User: The target is the Coat F domain-containing protein from Brevibacillus.

Target sequence: MTQLNSEYLMELYKKITEIHAASLQLSAQQPQTELITVIDHLSRVAGFLVDLRLQELESGSIASVNPTGYLDSKIGIANTVMKRYQENVLSY

Starting minibinder: NFRERLSPEQRARIRQYVLDDVSAGLTEEQVAEVERDPAALEEFARQRLRRRGYSEERIEALVAILME

In silico complex, binder last:
Amino acid sequence: MTQLNSEYLMELYKKITEIHAASLQLSAQQPQTELITVIDHLSRVAGFLVDLRLQELESGSIASVNPTGYLDSKIGIANTVMKRYQENVLSY
Amino acid sequence: NFRERLSPEQRARIRQYVLDDVSAGLTEEQVAEVERDPAALEEFARQRLRRRGYSEERIEALVAILME
Repeated sequence: MTQLNSEYLMELYKKITEIHAASLQLSAQQPQTELITVIDHLSRVAGFLVDLRLQELESGSIASVNPTGYLDSKIGIANTVMKRYQENVLSY
Repeated sequence: NFRERLSPEQRARIRQYVLDDVSAGLTEEQVAEVERDPAALEEFARQRLRRRGYSEERIEALVAILME
């Protein structure tokens, strides 16, 4: 049975990184939109979770000092920006 | 050149994102090492960015922004 093994997770991490890199390029080349910012921060969350799981598979523990702080920060920004975007679309 | 096409404000925003992402992957010992020798951040950043799958060209651009 195929599982969430290191080979699968490394390929997934690469794909998430490509999405994140595209969001950085778009924000650098044109006025940044709320949706580009949300994509940026969600891809950081997804990549970080994959990396944490890779660390567990490789060494039995996670090395990151404050993983919940990182996740809360990035998902909080994405959520705040998404709510602002919804309000702008619905109110005006 | 990706780096040179950016405004100073855009470069600062990217620098902060790269710094935040790299730092999130460091151990307590590595954080302490960067505090004693900020140049160590460049080596750790290269290792972290390579692990994420960035091309060497993108890594050089991101590290240059980080270390400004």

Every structure and outcome here reflects a computational prediction of the interface, not a laboratory measurement.

How does the binder fare with L6M/D21R/R48S in round 1?

Expert: It scores below the starting design, which remains the reference. Neither sequence can be placed reliably on the target, so there are no contacts to explain the drop.

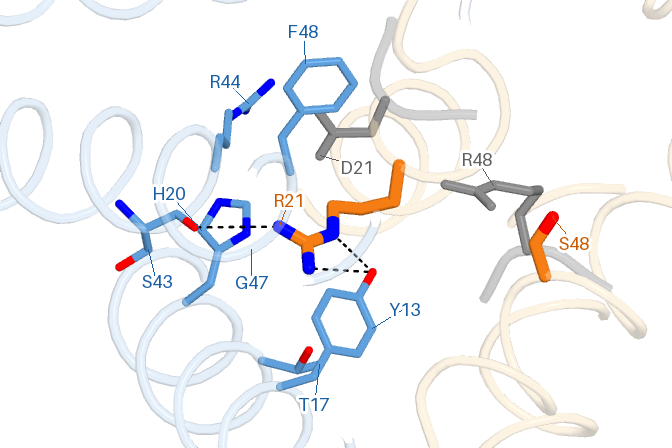
Binder mutations D21R/R48S near target Y13, H20, R44 and F48, with old side chains gray, new ones orange and target residues blue. Dashes in these pictures mark polar contacts in a single prediction; the description keeps to bonds found in a majority of the models.

User: What about F2I/I14L/E28D in round 2?

Expert: Predicted affinity falls, and the reference stays. The mutations preserve hydrophobic character at loop position 2 and in helix 1, and negative charge in helix 2, but the binder's placement is still uncertain.

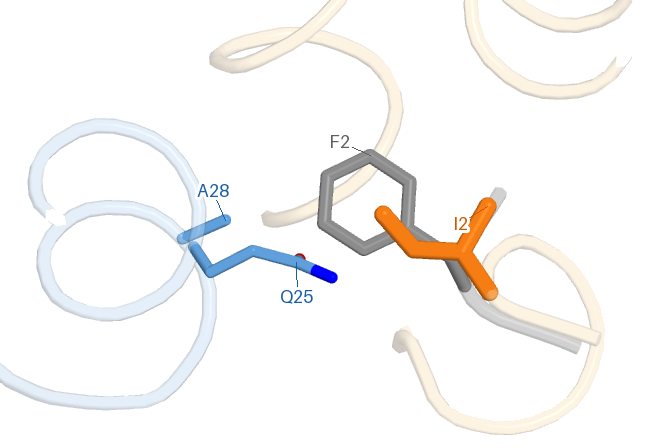
Binder mutation F2I with target Q25 and A28.

User: Round 3 tries Y17E/E28L/R51Y. What happens?

Expert: The set is predicted to be deleterious and is dropped. It alters charge in each of the first three helices, but without a dependable binding mode the cause is unclear.

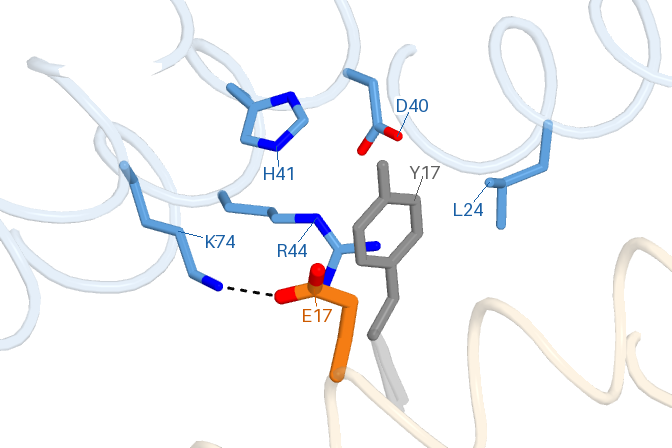
Binder mutation Y17E with target L24, D40, H41, R44 and K74.

User: And T27S/R52K/L62Y in round 4?

Expert: Predicted binding is stronger, and this becomes the reference. The binder now has a defined position on the target. In helix 3, K52 lies against target Y13 and T17, with a hydrogen bond to Y13 and a backbone hydrogen bond with T17. Binder S27, in a loop, grazes target V65, while Y62 in helix 4 brushes target A21 and L24.

Lysine's flexible hydrocarbon stem and small charged tip may fit here better than arginine's broad head, though the three mutations share the credit.

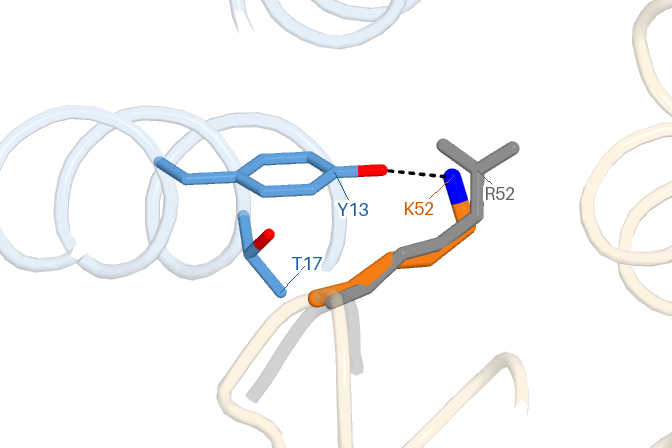
Binder mutation R52K with target Y13 and T17.

User: What does R36S/M67R do in round 5?

Expert: Predicted affinity rises sharply, and both mutations are kept. Neither position, in helices 2 and 4 respectively, holds a lasting target contact before or after. Elsewhere, binder Q10 moves from target A28 to Q25, resting against it and hydrogen bonding to its backbone, while binder E9 meets target A28. The effect may be indirect, and these shifts do not clearly explain its size.

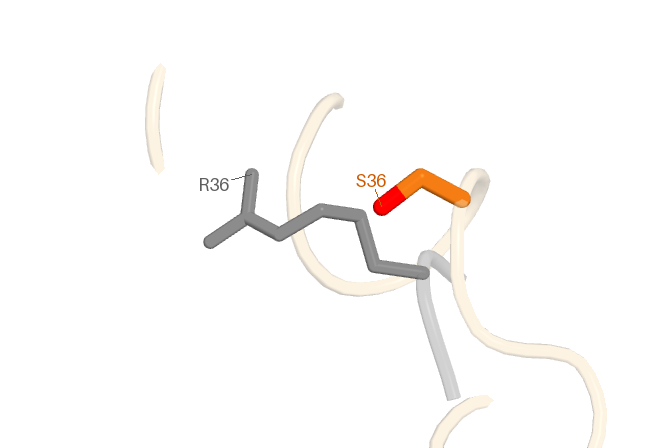
Binder mutation R36S, with no target residue near enough to draw.

User: How does round 6, R3D/Q10V/Y17M, compare?

Expert: It scores far below the reference and is discarded. In helix 1, V10 touches target Q25 and A28 but cannot make glutamine's hydrogen bond. M17 keeps tyrosine's contacts with target H20 and L24 but loses R44. Loop position 3 stays off the interface.

Binder R13 also loses its hydrogen bonds to the target backbone, and binder I14 leaves target L24, although binder A24 gains target F48. Together, the mutations seem to loosen helix 1's hold.

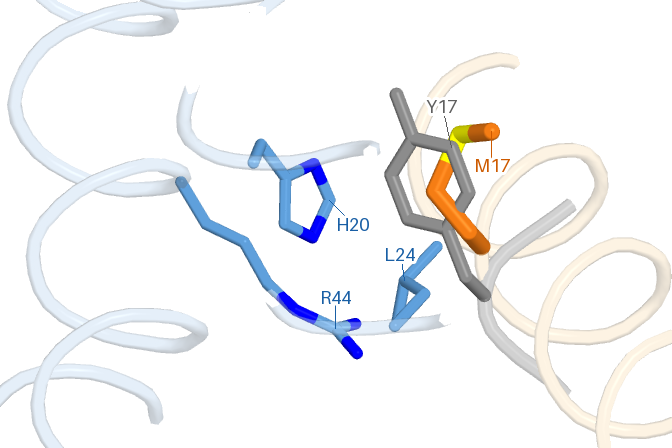
Binder mutation Y17M with target H20, L24 and R44.

User: What comes of R3Q/R51N in round 7?

Expert: The pair is predicted to weaken binding greatly, so the reference stands. There, R51 in helix 3 forms salt bridges with target D51 and E58, while binder R3 has no stable contact. The variant has no reliable placement, plausibly because a short, neutral asparagine cannot bridge those acids, though R3Q may contribute.

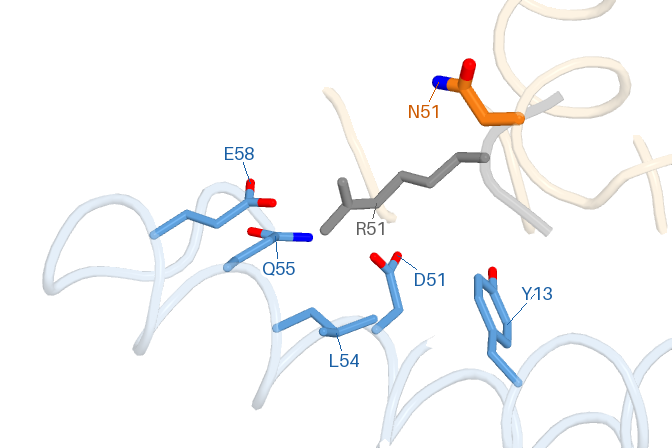
Binder mutation R51N with target Y13, D51, L54, Q55 and E58.

User: Round 8 is S23Q/E28A/R58Q. How does it do?

Expert: It scores above the reference and replaces it. Binder Q23 in helix 1 makes no lasting contact, like the serine before it. A28 in helix 2 now skims target V65, and Q58 in helix 4 gives up arginine's faint contacts with target A21 and Q25.

Elsewhere, binder R48 gains a salt bridge with target D51, binder A24 a backbone hydrogen bond with target S64, and binder F2 a contact with target Q25. These may outweigh a lost hydrogen bond between binder R13 and the backbone of target S23.

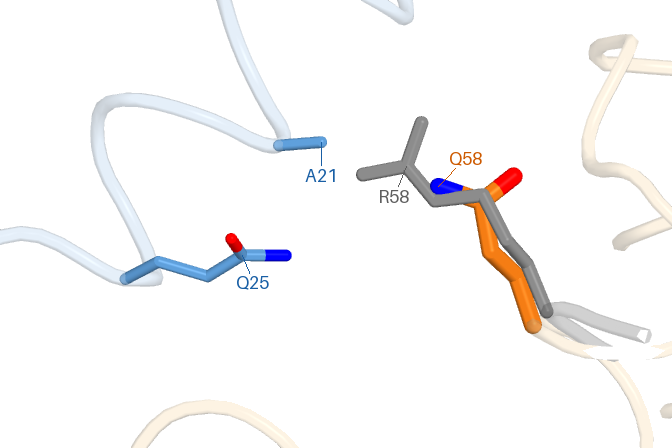
Binder mutation R58Q with target A21 and Q25.

User: And R13N/R48W/K52N in round 9?

Expert: Predicted binding is much weaker, and the set is rejected. In the reference, binder R13 hydrogen bonds to the backbone of target L24 and L26, binder R48 pairs with target D51, and binder K52 engages target Y13 and T17. Replacing all three long, positive side chains leaves no trustworthy binding mode, and their separate costs are unknown.

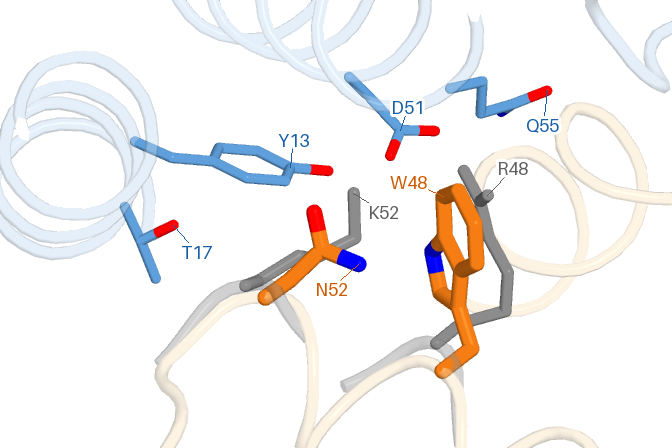
Binder mutations R48W/K52N, overlaid on the reference pose, with target Y13, T17, D51 and Q55.

User: What is the effect of F2W/E35L/A61G in round 10?

Expert: It is predicted to be neutral, so the reference is unchanged. Binder W2 rests on target Q25 as F2 does, suggesting that either aromatic ring serves. Positions 35 in helix 2 and 61 in helix 4 have no persistent target contact in either design.

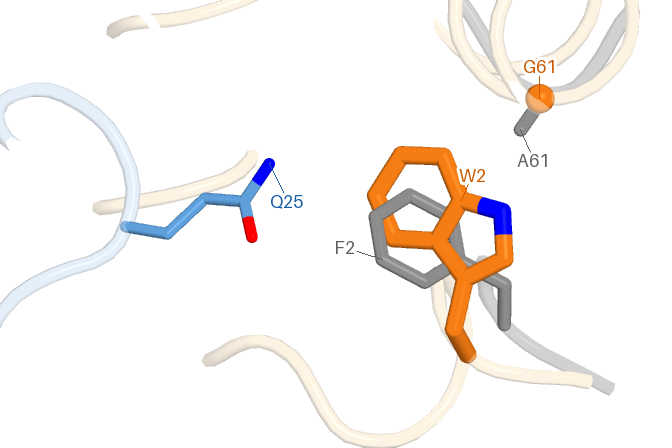
Binder mutations F2W/A61G with target Q25.

User: Round 11 makes the single mutation V31L. What follows?

Expert: It is predicted to be beneficial and joins the reference. Valine at this helix 2 position has no regular target partner, whereas leucine just reaches target V65. The extra length may improve hydrophobic packing, though so light a contact is only a partial explanation.

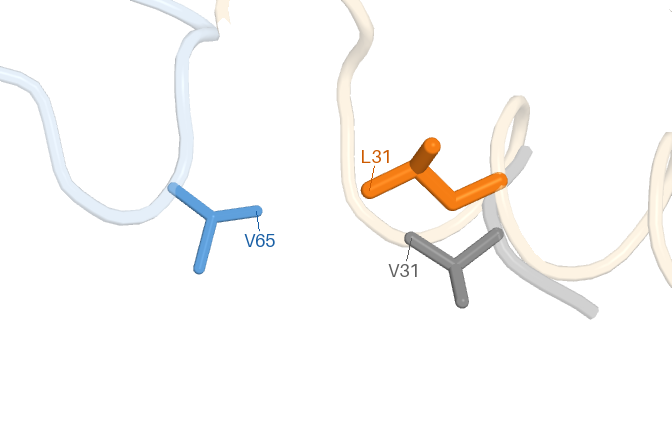
Binder mutation V31L with target V65.

User: What about Y17R in round 12?

Expert: Predicted affinity falls steeply, so Y17 stays. Arginine still lies against target L24 and R44, and adds a salt bridge with target D40 and a hydrogen bond to target S27. However, it loses target H20 and brings positive charge close to R44. Binder Q10 also shifts from target Q25 to A28 and Q29, and binder A24 loses target F48.

This patch seems to prefer an uncharged aromatic ring, even over new polar bonds. That also fits the sets containing Y17E and Y17M.

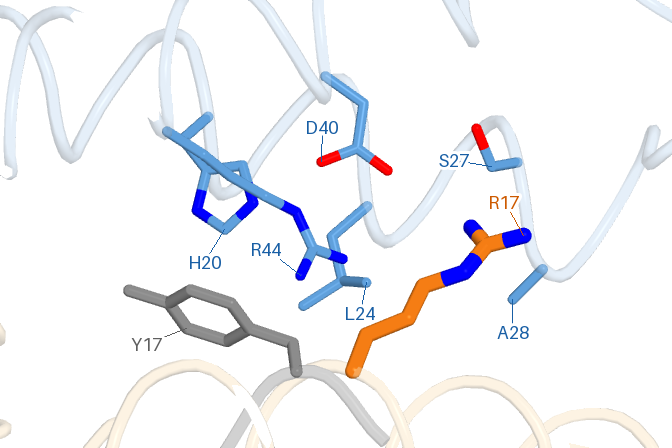
Binder mutation Y17R with target H20, L24, S27, D40 and R44.

User: And Y54G in round 13?

Expert: Predicted binding is about the same, and the reference keeps Y54. Glycine gives up this loop residue's packing against target T17 and A21. Binder F2 and Q10 also stop packing against target Q25, as does binder R51 against target D51. Those contacts may be worth little, or glycine's backbone freedom may offset their loss.

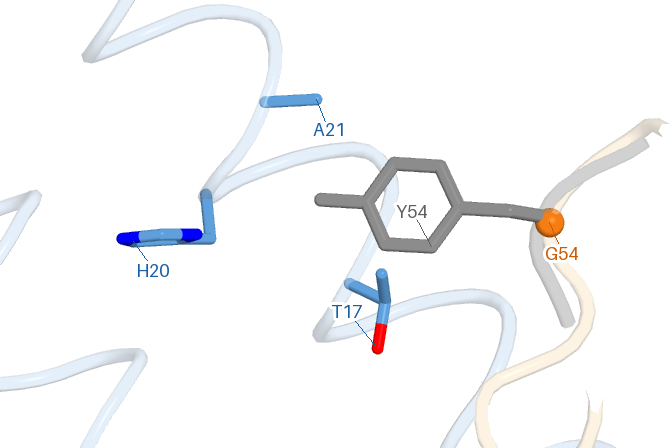
Binder mutation Y54G with target T17, H20 and A21.

User: How does I14L/L31F/R51A fare in round 14?

Expert: It is predicted to be strongly deleterious and is not kept. The binder's placement becomes uncertain. Alanine cannot make R51's salt bridges with target D51 and E58, a likely cost that echoes R51N. Still, the set also reshapes binder I14, which sits against target L24, and enlarges L31 beside target V65, so the cause is not isolated.

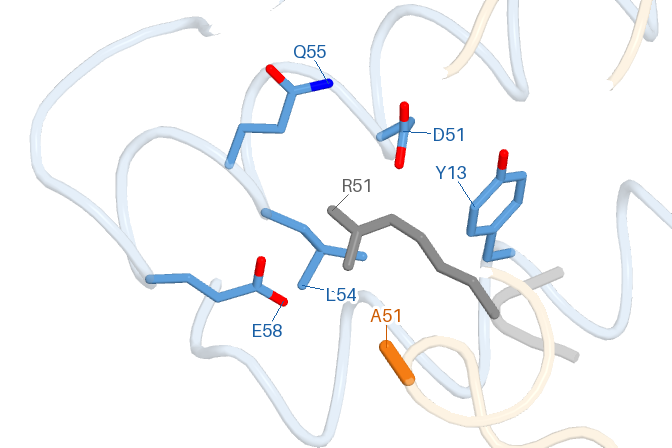
Binder mutation R51A, overlaid on the reference pose, with target Y13, D51, L54, Q55 and E58.

User: Round 15 brings E9A/S27T/K52N. What is the result?

Expert: The variant scores far below the reference, which is retained, and has no well-defined position on the target. In the reference, E9 in helix 1 only brushes target A28, and binder S27 only grazes target A63 and V65. K52 is more deeply engaged, so the likeliest inference is that asparagine is too short to reproduce its contacts with target Y13 and T17.

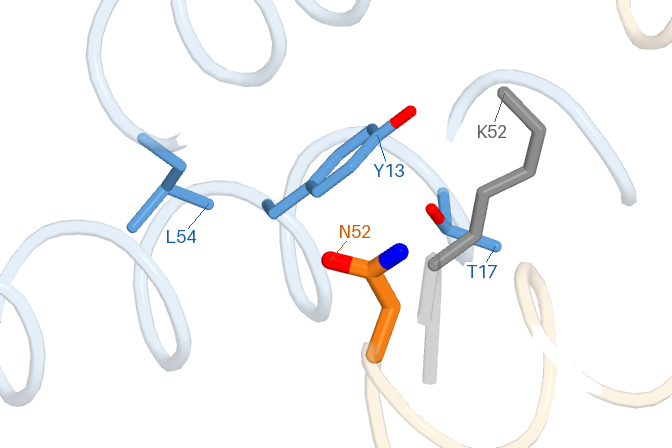
Binder mutation K52N, overlaid on the reference pose, with target Y13, T17 and L54.

User: What does L26K/K52T do in round 16?

Expert: It is predicted to weaken binding markedly, and the reference holds. No dependable binding mode emerges. Short, branched threonine probably cannot lie along target Y13 and T17 as lysine does. L26K may also matter, since it puts a charge in place of a hydrophobic loop residue that lightly touches target A63, S64 and V65.

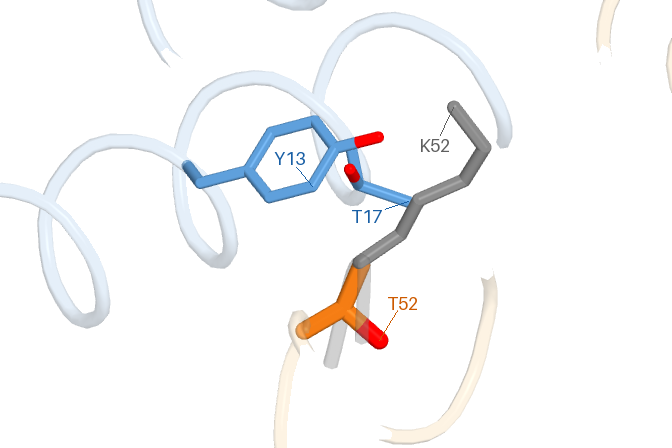
Binder mutation K52T with target Y13 and T17.

User: Which design is best overall, and what does this target want from a binder?

Expert: The round 11 design, which carries S23Q/T27S/E28A/V31L/R36S/R52K/R58Q/L62Y/M67R. It scores far above the start and has a confidently predicted interface.

Its sequence: NFRERLSPEQRARIRQYVLDDVQAGLSAEQLAEVESDPAALEEFARQRLRRKGYSEEQIEAYVAILRE

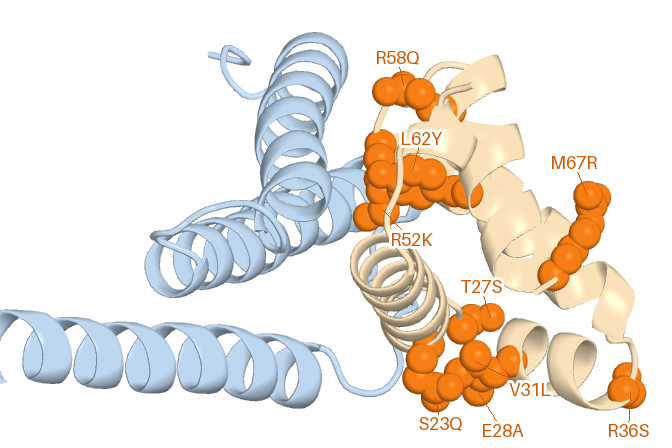
The whole final complex, with the target pale blue, the binder pale orange and side chains that differ from the start as orange spheres.

The predictions favor an interface carried by binder helices 1 and 3. In helix 1, the clearest preference is for aromatic Y17 against target H20, L24 and R44. Around it, hydrophobic I14 meets target L24, and small A24 fits against target F48 and Y70. Binder Q10, R13 and Q16 hydrogen bond to target Q25, S27 and R44 respectively, and acidic D20 pairs with target R44 and K74. Positions 16, 20 and 24 are never varied, so their roles rest on contacts alone.

In helix 3, the predictions favor long, positive side chains: R48 for target D51, R51 for target D51 and E58, and K52 along target Y13 and T17. That evidence comes from combined mutations. At the edge of the site, leucine is preferred to valine at binder position 31, while position 2 tolerates tryptophan and position 54 tolerates glycine.

The predictions argue against putting a charge at binder position 17 or removing its ring, and against short, neutral side chains at 51 or 52.